Researcher: The target is a Wolbachia tetratricopeptide repeat protein: MFERVSPVFEKHYGSGHIQVAKLLVSHGGTHGDLGDHKEKKELLEQAFPIFEEHYGPDHPEVAKLLADLCEVYGTLGDHKKQQESFARAVSIFKEHQSPNHF

The starting antibody Fv is: VH: EVQLVESGGGVVQPGGSLRLSCAASGFFIVLRNVHWVRQAPGKGLEWVSVIDAIGGETYYADSVKGRFSISRDDSKNSLYLQMNSLRTEDTALYYCAKQSSGYPADDGGESYYLDVWGQGTTVTVSS VL: QSVLTQPPSASGTPGQRVTISCSGSSSNIGRNSVNWYQQLPGTAPKLLIYSNNKRASGVPDRFSGSKSGTSASLAISGLQSEDEADYYCAALENPFIFVFGGGTKLTVL

Here is the predicted structure of the unmutated complex.
């Protein structure tokens, strides 16, 4: 399923297009829901550089994807990558909060 | 594996207090919206409260506003519900539930749902 | 009163198709995705359908969902005795608050 859909979208939009990356994230969610956590990880990792390029490395959308990666790394036992993704996601989210206005 | 485990339920008289806990594993609770949902005996599901990711902003159902307080302890990866001034109508099985990160929906928006539920903890308020 | 309206009960015989309706408003179903939860007797609710029509992990393809305007529908084809459960629709009312239907008790005759 993924391979047939991905080549069609890549031909129409290009392999580095944000719409292809969003499709990868959606397909990764489906695989995670079916218990295929390795495939979810691979799809999210494929989408990640496209998100960074499109949004910028410190954008909240990148942080949301980092939170998803954090969860899948934990499920797969890669605690180093889990912690790295967590720390980066938290850092980005905190930069977009300004509770102290005085 | 993503799991939520509730505890702290019990029997209390009207006007009493209880504190419920929900221990999260397999994800960091600070990165997700997490909810309390309750179900009175023989009744349907009723949304109670949420704490949002990172900033910790809180929202409550009108039926519990001013009496219940949701919080989390990021270092213990745990969610809490402090219930004060309890009433007989608060008798229910209390679930915590994790909100999904959001997937792009076919209609152009984002799809959010409660993807993981605990088994619940029972609160009984009776004289 | 629940914010979303469901019939309180539904029934069918094994092999039949049953539908469960869910009616909301422009502030919930009209702008947000509909989810369905199955609650088997004595168990916690479990995600059944998300994003209007996508099946959660392990859900058989005889379950399907749809949405039109401010209404949604859950269909169960090839009804089986293990489908006897309570079914709840849900949607966001705003970015933070979920609203639920009152639940439908499905009986398999």
């Amino acid at each position: 399923m993924f391979e047939r859909v991905s080549p069609v979208f890549e031909k129409h939009y290009g392999s580095g297009h944000i719409q292809v990356a969003k499709l990868l994230v959606s397909h990764g969610g489906t695989h995670g829901d079916l218990g295929d956590h390795k495939e979810k990880k691979e799809l999210l990792e494929q989408a990640f550089p496209i998100f960074e390029e499109h949004y910028g490395p410190d954008h909240p959308e990148v942080a949301k994807l980092l939170a998803d990666l954090c969860e899948v790394y934990g499920t797969l036992g890669d605690h180093k990558k889990q912690q790295e993704s967590f720390a980066r996601a938290v850092s980005i989210f905190k930069e977009h909060q300004s509770p102290n206005h005085f | 594996e993503v799991q939520l485990v509730e505890s702290g339920g019990g029997v209390v008289q009207p006007g009493g207090s209880l504190r419920l806990s929900c221990a999260a594993s397999g994800f960091f609770i600070v990165l997700r919206n997490v909810h309390w949902v309750r179900q009175a005996p023989g009744k349907g599901l009723e949304w109670v409260s949420v704490i949002d990711a990172i900033g910790g902003e809180t929202y409550y159902a009108d039926s519990v506003k001013g009496r219940f307080s949701i919080s989390r302890d990021d270092s213990k990866n745990s969610l809490y519900l402090q219930m004060n001034s309890l009433r007989t109508e608060d008798t229910a099985l209390y679930y915590c539930a994790k909100q999904s990160s959001g997937y792009p929906a076919d209609d152009g928006g984002e799809s959010y749902y409660l993807d993981v539920w605990g088994q619940g903890t029972t609160v009984t308020v009776s004289s | 009163q629940s914010v979303l309206t469901q019939p309180p009960s539904a029934s069918g015989t094994p092999g039949q198709r049953v539908t469960i309706s869910c009616s909301g408003s422009s502030s919930n179903i009209g702008r947000n995705s509909v989810n369905w939860y199955q609650q088997l007797p004595g168990t916690a609710p479990k995600l059944l359908i998300y994003s209007n029509n996508k099946r959660a992990s392990g859900v058989p393809d005889r379950f399907s969902g749809s949405k039109s305007g401010t209404s949604a529908s859950l269909a169960i084809s090839g009804l089986q005795s293990e489908d006897e459960a309570d079914y709840y629709c849900a949607a966001l009312e705003n970015p933070f608050i979920f609203v639920f239907g009152g639940g439908t008790k499905l009986t398999v005759l």

Where do they meet?

Modeller: On a mostly helical surface, with a hydrophobic patch around Ala67, Cys70, Phe86 and Phe93, the acidic Asp68 and Glu71, and a stretch from Lys22 to Asp33. Binder residues carry VH or VL, target residues have no prefix, and numbering is sequential along each chain. All structures and binding changes here are computed predictions, unconfirmed by measurement.

Researcher: Would VH Phe28Leu help or hurt the interaction?

Modeller: Hurt, badly, the prediction says. VH Phe28, in CDR-H1, lies against Cys70, Gln82 and Phe86, and with leucine no reliable binding arrangement emerges. The patch probably needs the broad aromatic ring. The starting design remains the current lead.

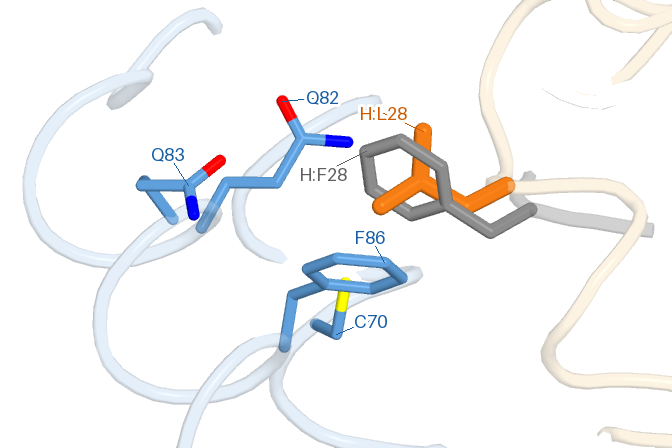
VH Phe28Leu beside Cys70, Gln82 and Phe86, with the old side chain gray, the new one orange and target residues blue. Dashes in these pictures mark polar contacts in a single prediction; the text goes by what most predictions agree on, which may be fewer bonds.

Researcher: What would you anticipate from VH Ala53Val + VH Ala105Val?

Modeller: A predicted improvement, making this the current lead. In CDR-H2, VH Val53 grazes Phe93, where alanine had no steady contact, while VH position 105 in CDR-H3 stays unengaged. The binder shifts, bringing VH Leu31 onto Cys70 and taking VH Ile54 off Val90. Better hydrophobic fit is plausible, but neither mutation is isolated.

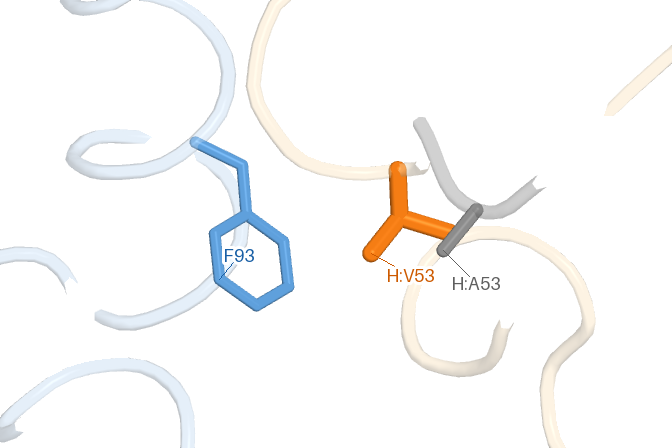
VH Ala53Val beside Phe93.

Researcher: Is VH Leu31Asn + VH Tyr113Leu a stronger or weaker binder than the current lead?

Modeller: Far weaker, as modelled, with no dependable placement. VH Leu31 in CDR-H1 nestles among Ala67, Cys70, Phe86 and Phe93, whereas VH Tyr113 in CDR-H3 only brushes Asp33. Polar asparagine in that greasy patch is the likelier cause.

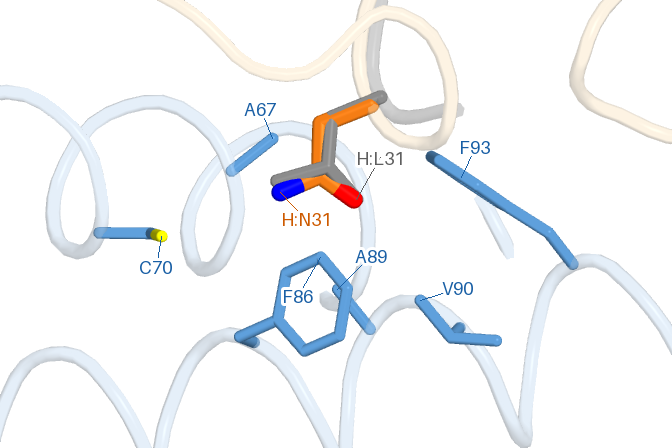
VH Leu31Asn, overlaid on the earlier pose, among Ala67, Cys70, Phe86 and Phe93.

Researcher: Tell me if VH Val30Glu compromises binding.

Modeller: It doesn't; it strengthens predicted binding and is kept. Glutamate at this CDR-H1 position rests on Phe86 and Val90 as valine did, presumably through its carbon stem. VH Gly55 gains a backbone hydrogen bond with Phe93, though the contacts don't clearly explain the gain.

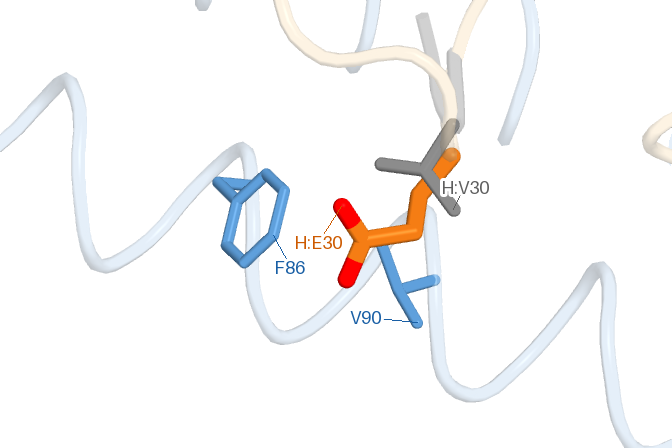
VH Val30Glu beside Phe86 and Val90.

Researcher: Does VH Leu31Ile + VH Tyr103Trp hold onto the target as well as before?

Modeller: Yes, about as well in the prediction, so the current lead stays. Isoleucine keeps leucine's hydrophobic partners and adds Ala89 and Val90. In CDR-H3, tryptophan trades Gly29 for Val25, Phe51, Lys64, Leu65 and a hydrogen bond to Asp68. The binder shifts, losing hydrogen bonds to Phe93 and Asp33, which may offset the additions.

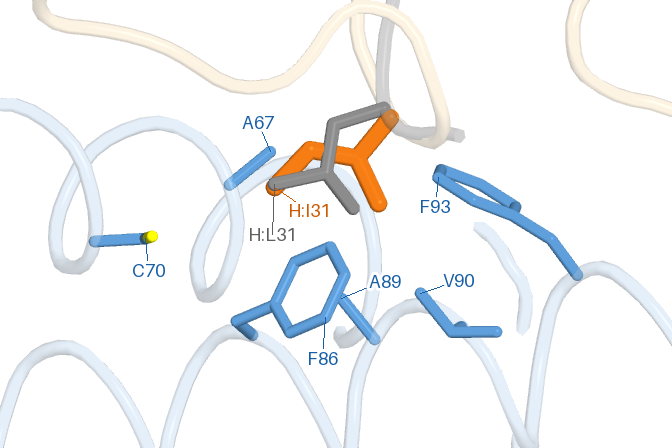
VH Leu31Ile among Ala67, Cys70, Phe86, Ala89, Val90 and Phe93.

Researcher: Would VH Leu31Arg + VH Gly55Pro help or hurt?

Modeller: They are predicted to hurt severely, leaving no credible complex. Arginine brings charge into the hydrophobic patch, and proline constrains CDR-H2 where glycine's backbone bonds with Phe93 and His96. Either could be responsible.

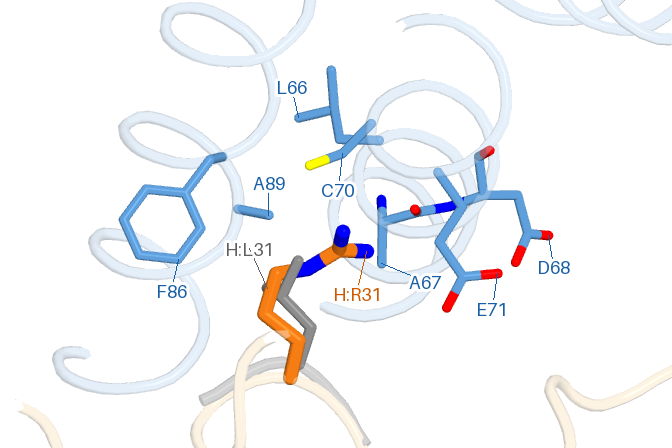
VH Leu31Arg, overlaid on the earlier pose, near Ala67, Cys70 and Phe86.

Researcher: What outcome would you expect from VH Gly56Leu?

Modeller: Essentially no change in computed binding, and it isn't kept. Leucine reaches Gln97 from a previously unengaged CDR-H2 position, but touching that polar loop residue apparently adds little.

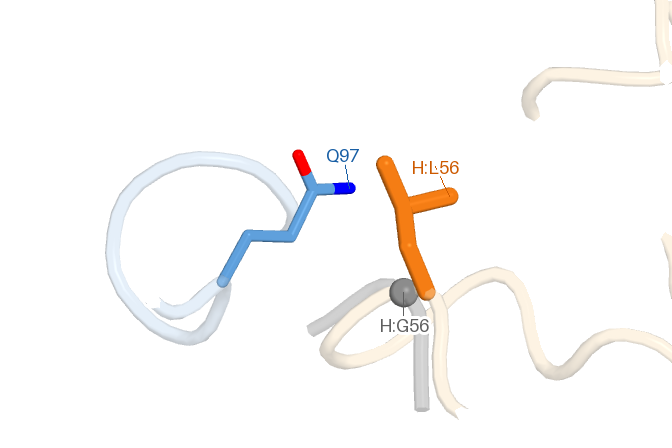
VH Gly56Leu beside Gln97.

Researcher: Which describes VH Ser100Ala, stronger or weaker?

Modeller: Neither; it is modelled as equivalent and set aside. Neither side chain at this CDR-H3 position steadily meets the target. A shift adds packing on Ala89, Val90 and His96 but gives up contacts with Lys22 and Asp33.

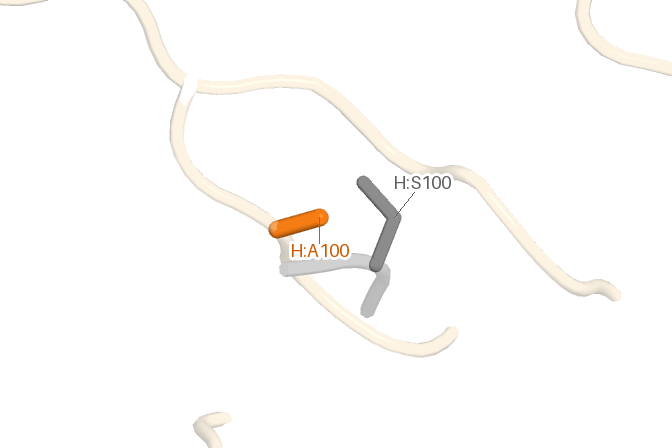
VH Ser100Ala, with no target residue close enough to draw.

Researcher: Does VH Phe28Trp + VH Leu31Pro compromise binding?

Modeller: Yes, predicted binding is heavily compromised, and the placement becomes uncertain. Both original residues press against Cys70 and Phe86. Tryptophan may be too bulky, and proline may distort CDR-H1, but this trial cannot separate them.

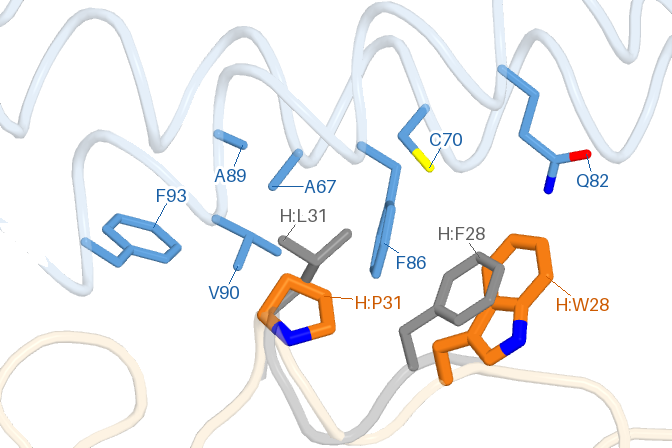
VH Phe28Trp + VH Leu31Pro, overlaid on the earlier pose, near Cys70, Phe86 and Phe93.

Researcher: Does VH Val53Lys still hold on as well?

Modeller: Yes, just about as well by prediction, so valine stays. Lysine also leans on Phe93, probably using its hydrocarbon stretch. The binder shifts, with VH Leu31 gaining Ala89 and Val90 while VH Gly55 loses its bond to Phe93.

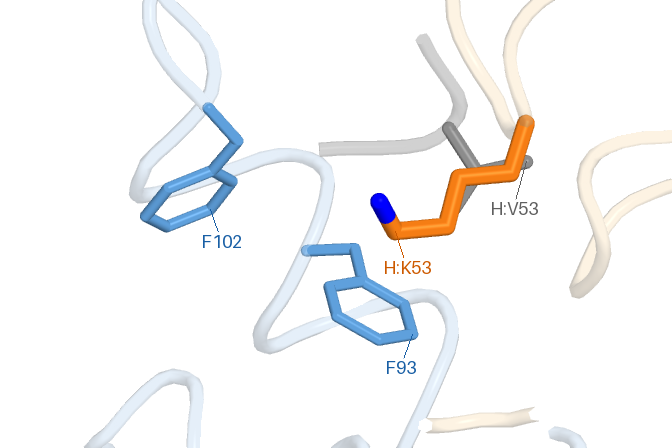
VH Val53Lys beside Phe93 and Phe102.

Researcher: Would VH Pro104Leu + VL Ser33Ala help or hurt?

Modeller: Help, according to the prediction, and both join the current lead. In CDR-H3, proline touched Lys22 and Val25; leucine lies against Lys22 and Leu23 and makes a backbone hydrogen bond to Ser26. VL position 33, in CDR-L1, has no lasting contact either way. That points toward leucine's longer reach and freer backbone, without isolating them.

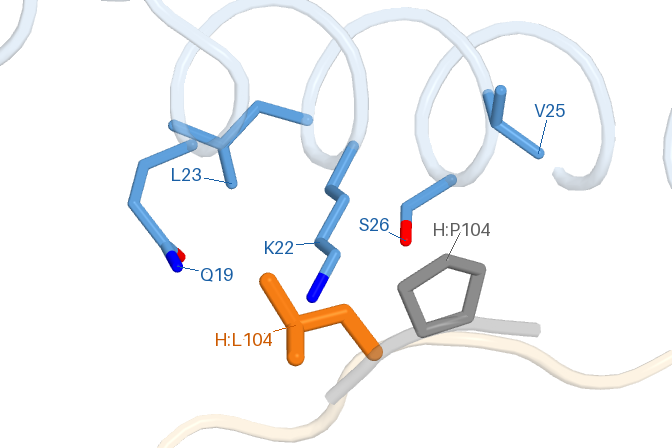
VH Pro104Leu near Lys22, Leu23, Val25 and Ser26.

Researcher: What would you anticipate from VH Val53Pro?

Modeller: A predicted decline, so it is dropped. Proline still touches Phe93, leaving the loss unexplained by contacts. Since valine and lysine are both tolerated, backbone restriction is a reasonable guess.

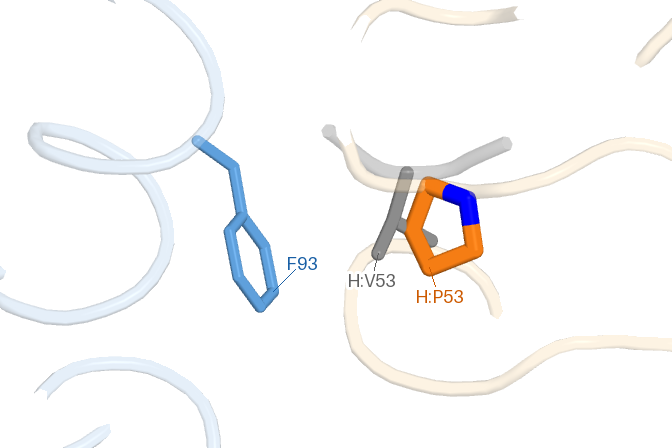
VH Val53Pro beside Phe93.

Researcher: Is VH Arg32Leu + VH Glu110Arg stronger or weaker?

Modeller: Weaker, as computed. Leucine forfeits the CDR-H1 arginine's salt bridges with Asp68 and Glu71. In CDR-H3, VH Arg110 turns an unfavorable approach to Glu61 into a salt bridge, but sits near the positive Lys64. The new pairing seemingly cannot repay the loss.

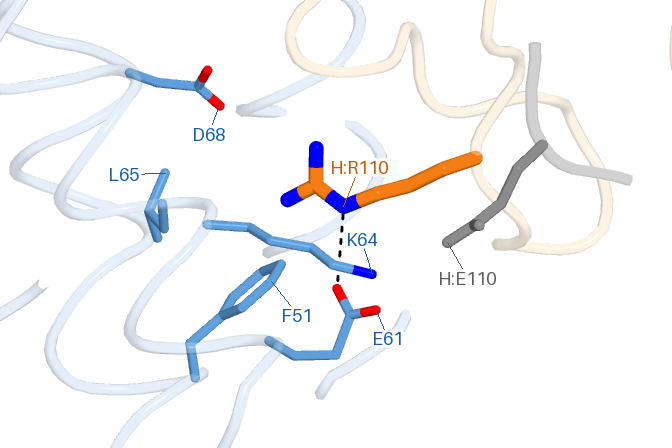
VH Glu110Arg near Glu61 and Lys64.

Researcher: Tell me if VH Ser101Gln compromises binding.

Modeller: No, it is expected to strengthen it, and it enters the current lead. Serine in CDR-H3 only skims Asp68; glutamine lies against it and hydrogen-bonds to Lys40. The longer polar side chain apparently outweighs a lost bond between VL Tyr50 and Asp33.

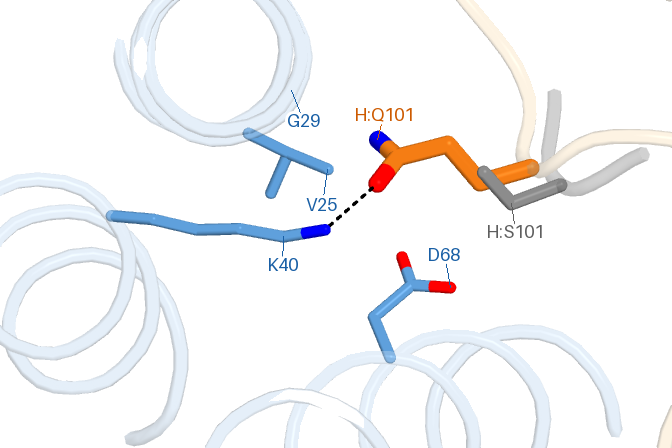
VH Ser101Gln near Lys40 and Asp68.

Researcher: Does VH Ile54Val + VH Gly102Asn hold on as well as before?

Modeller: Yes, modelled binding is about equal, and neither is kept. Valine in CDR-H2 retains Phe93 and adds Pro60 and His96, while asparagine in CDR-H3 newly brushes Val25 and Ser26. Meanwhile, VH Glu30 slips off Val90 and VH Gln101 off Asp68.

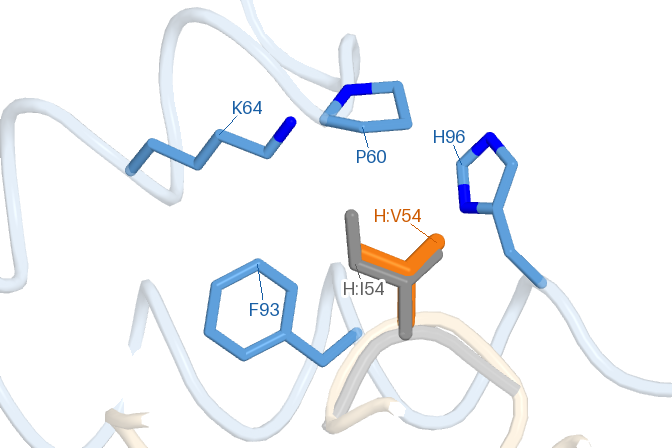
VH Ile54Val near Pro60, Phe93 and His96.

Researcher: Would VH Gly55Arg help or hurt?

Modeller: Neither, really, in the prediction, so glycine stays. Its backbone bond with Phe93 gives way to light contact with His96 and Gln97. A new hydrogen bond from the VH Val53 backbone to Gln97 may compensate.

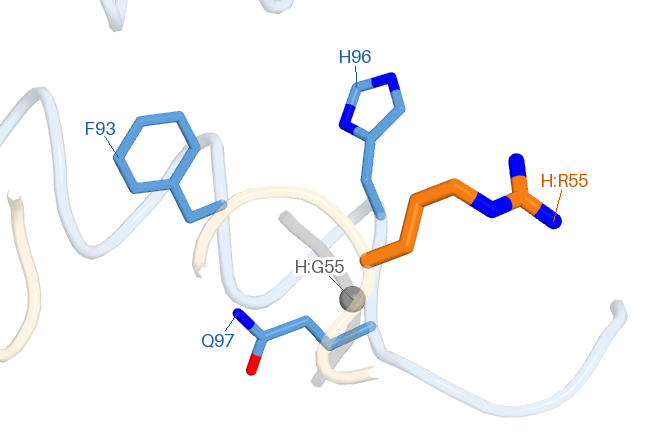
VH Gly55Arg near Phe93, His96 and Gln97.

Researcher: What would you expect from VH Arg32Ser + VH Gln101Ser?

Modeller: A large predicted decline. The salt bridges to Asp68 and Glu71 disappear, as do the bond to Lys40 and that between VH Tyr103 and Asp33. VH Ser101 does bond to Asp68, but losing the positive charge while reversing an earlier gain probably costs much more.

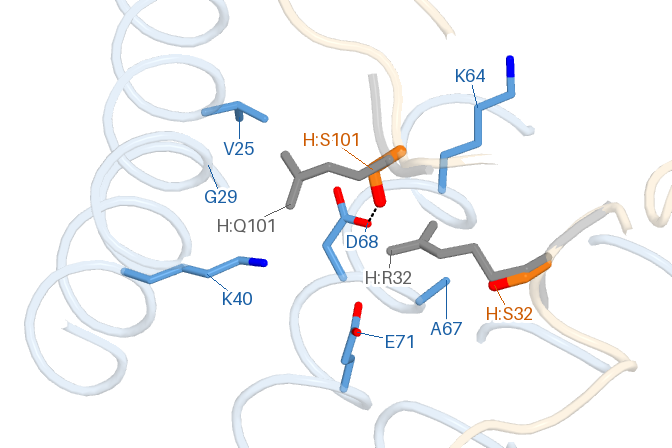
VH Arg32Ser + VH Gln101Ser near Lys40, Asp68 and Glu71.

Researcher: Is VH Ile54Val + VH Leu104Glu a stronger binder or a weaker one?

Modeller: A weaker one, by prediction. Valine keeps Phe93, but glutamate abandons Lys22, Leu23 and Ser26, and the shifted binder loses the VH Gln101 contacts. Because the valine was tolerated in another pairing, suspicion falls on glutamate, despite the nearby positive Lys22.

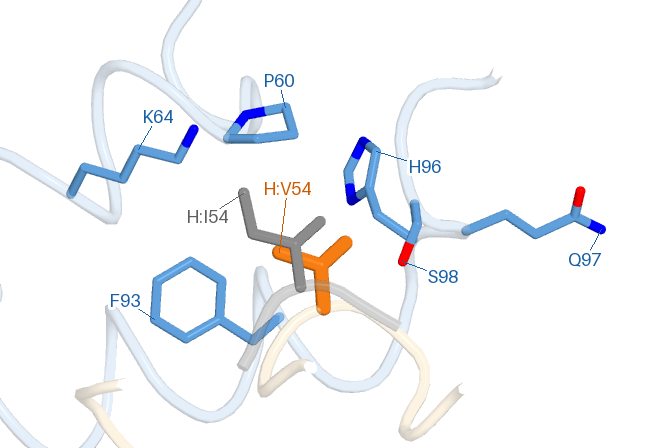
VH Ile54Val near Phe93 and His96.

Researcher: Which design comes out best?

Modeller: The one carrying VH Val30Glu + VH Ala53Val + VH Ser101Gln + VH Pro104Leu + VH Ala105Val + VL Ser33Ala. It is predicted to bind far better than the start, with a confidently modelled interface.

Its sequence is: VH: EVQLVESGGGVVQPGGSLRLSCAASGFFIELRNVHWVRQAPGKGLEWVSVIDVIGGETYYADSVKGRFSISRDDSKNSLYLQMNSLRTEDTALYYCAKQSQGYLVDDGGESYYLDVWGQGTTVTVSS VL: QSVLTQPPSASGTPGQRVTISCSGSSSNIGRNAVNWYQQLPGTAPKLLIYSNNKRASGVPDRFSGSKSGTSASLAISGLQSEDEADYYCAALENPFIFVFGGGTKLTVL

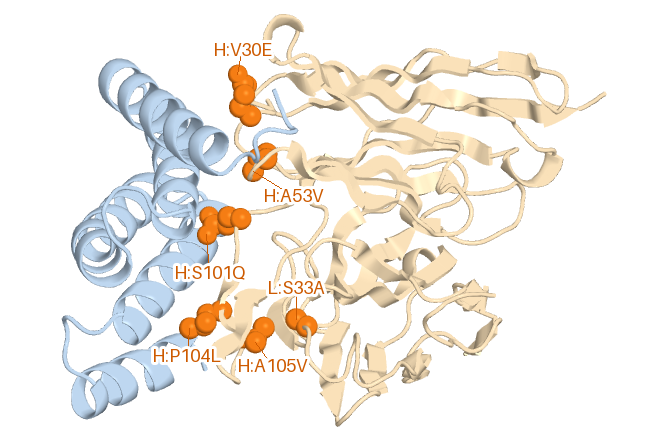
The final complex, with the target pale blue, the binder pale orange and side chains that differ from the start as orange spheres.

Researcher: What does this target want from a binder?

Modeller: The predictions favor an interface anchored by CDR-H1: phenylalanine at VH 28 and a branched hydrophobic residue at VH 31 against the patch around Cys70 and Phe86, with arginine at VH 32 facing Asp68 and Glu71. Around that core, they favor glutamate over valine at VH 30, hydrocarbon against Phe93 from VH 53 and 54, glutamine at VH 101 reaching Lys40, and leucine at VH 104 against Lys22 and Leu23.

They disfavor leucine at VH 28 and proline at VH 53. Paired mutations also argue, less directly, against polar residues or proline at VH 31, losing the charge at VH 32, and an acid at VH 104. Extra contacts around His96 and Gln97 bring no clear predicted benefit on their own.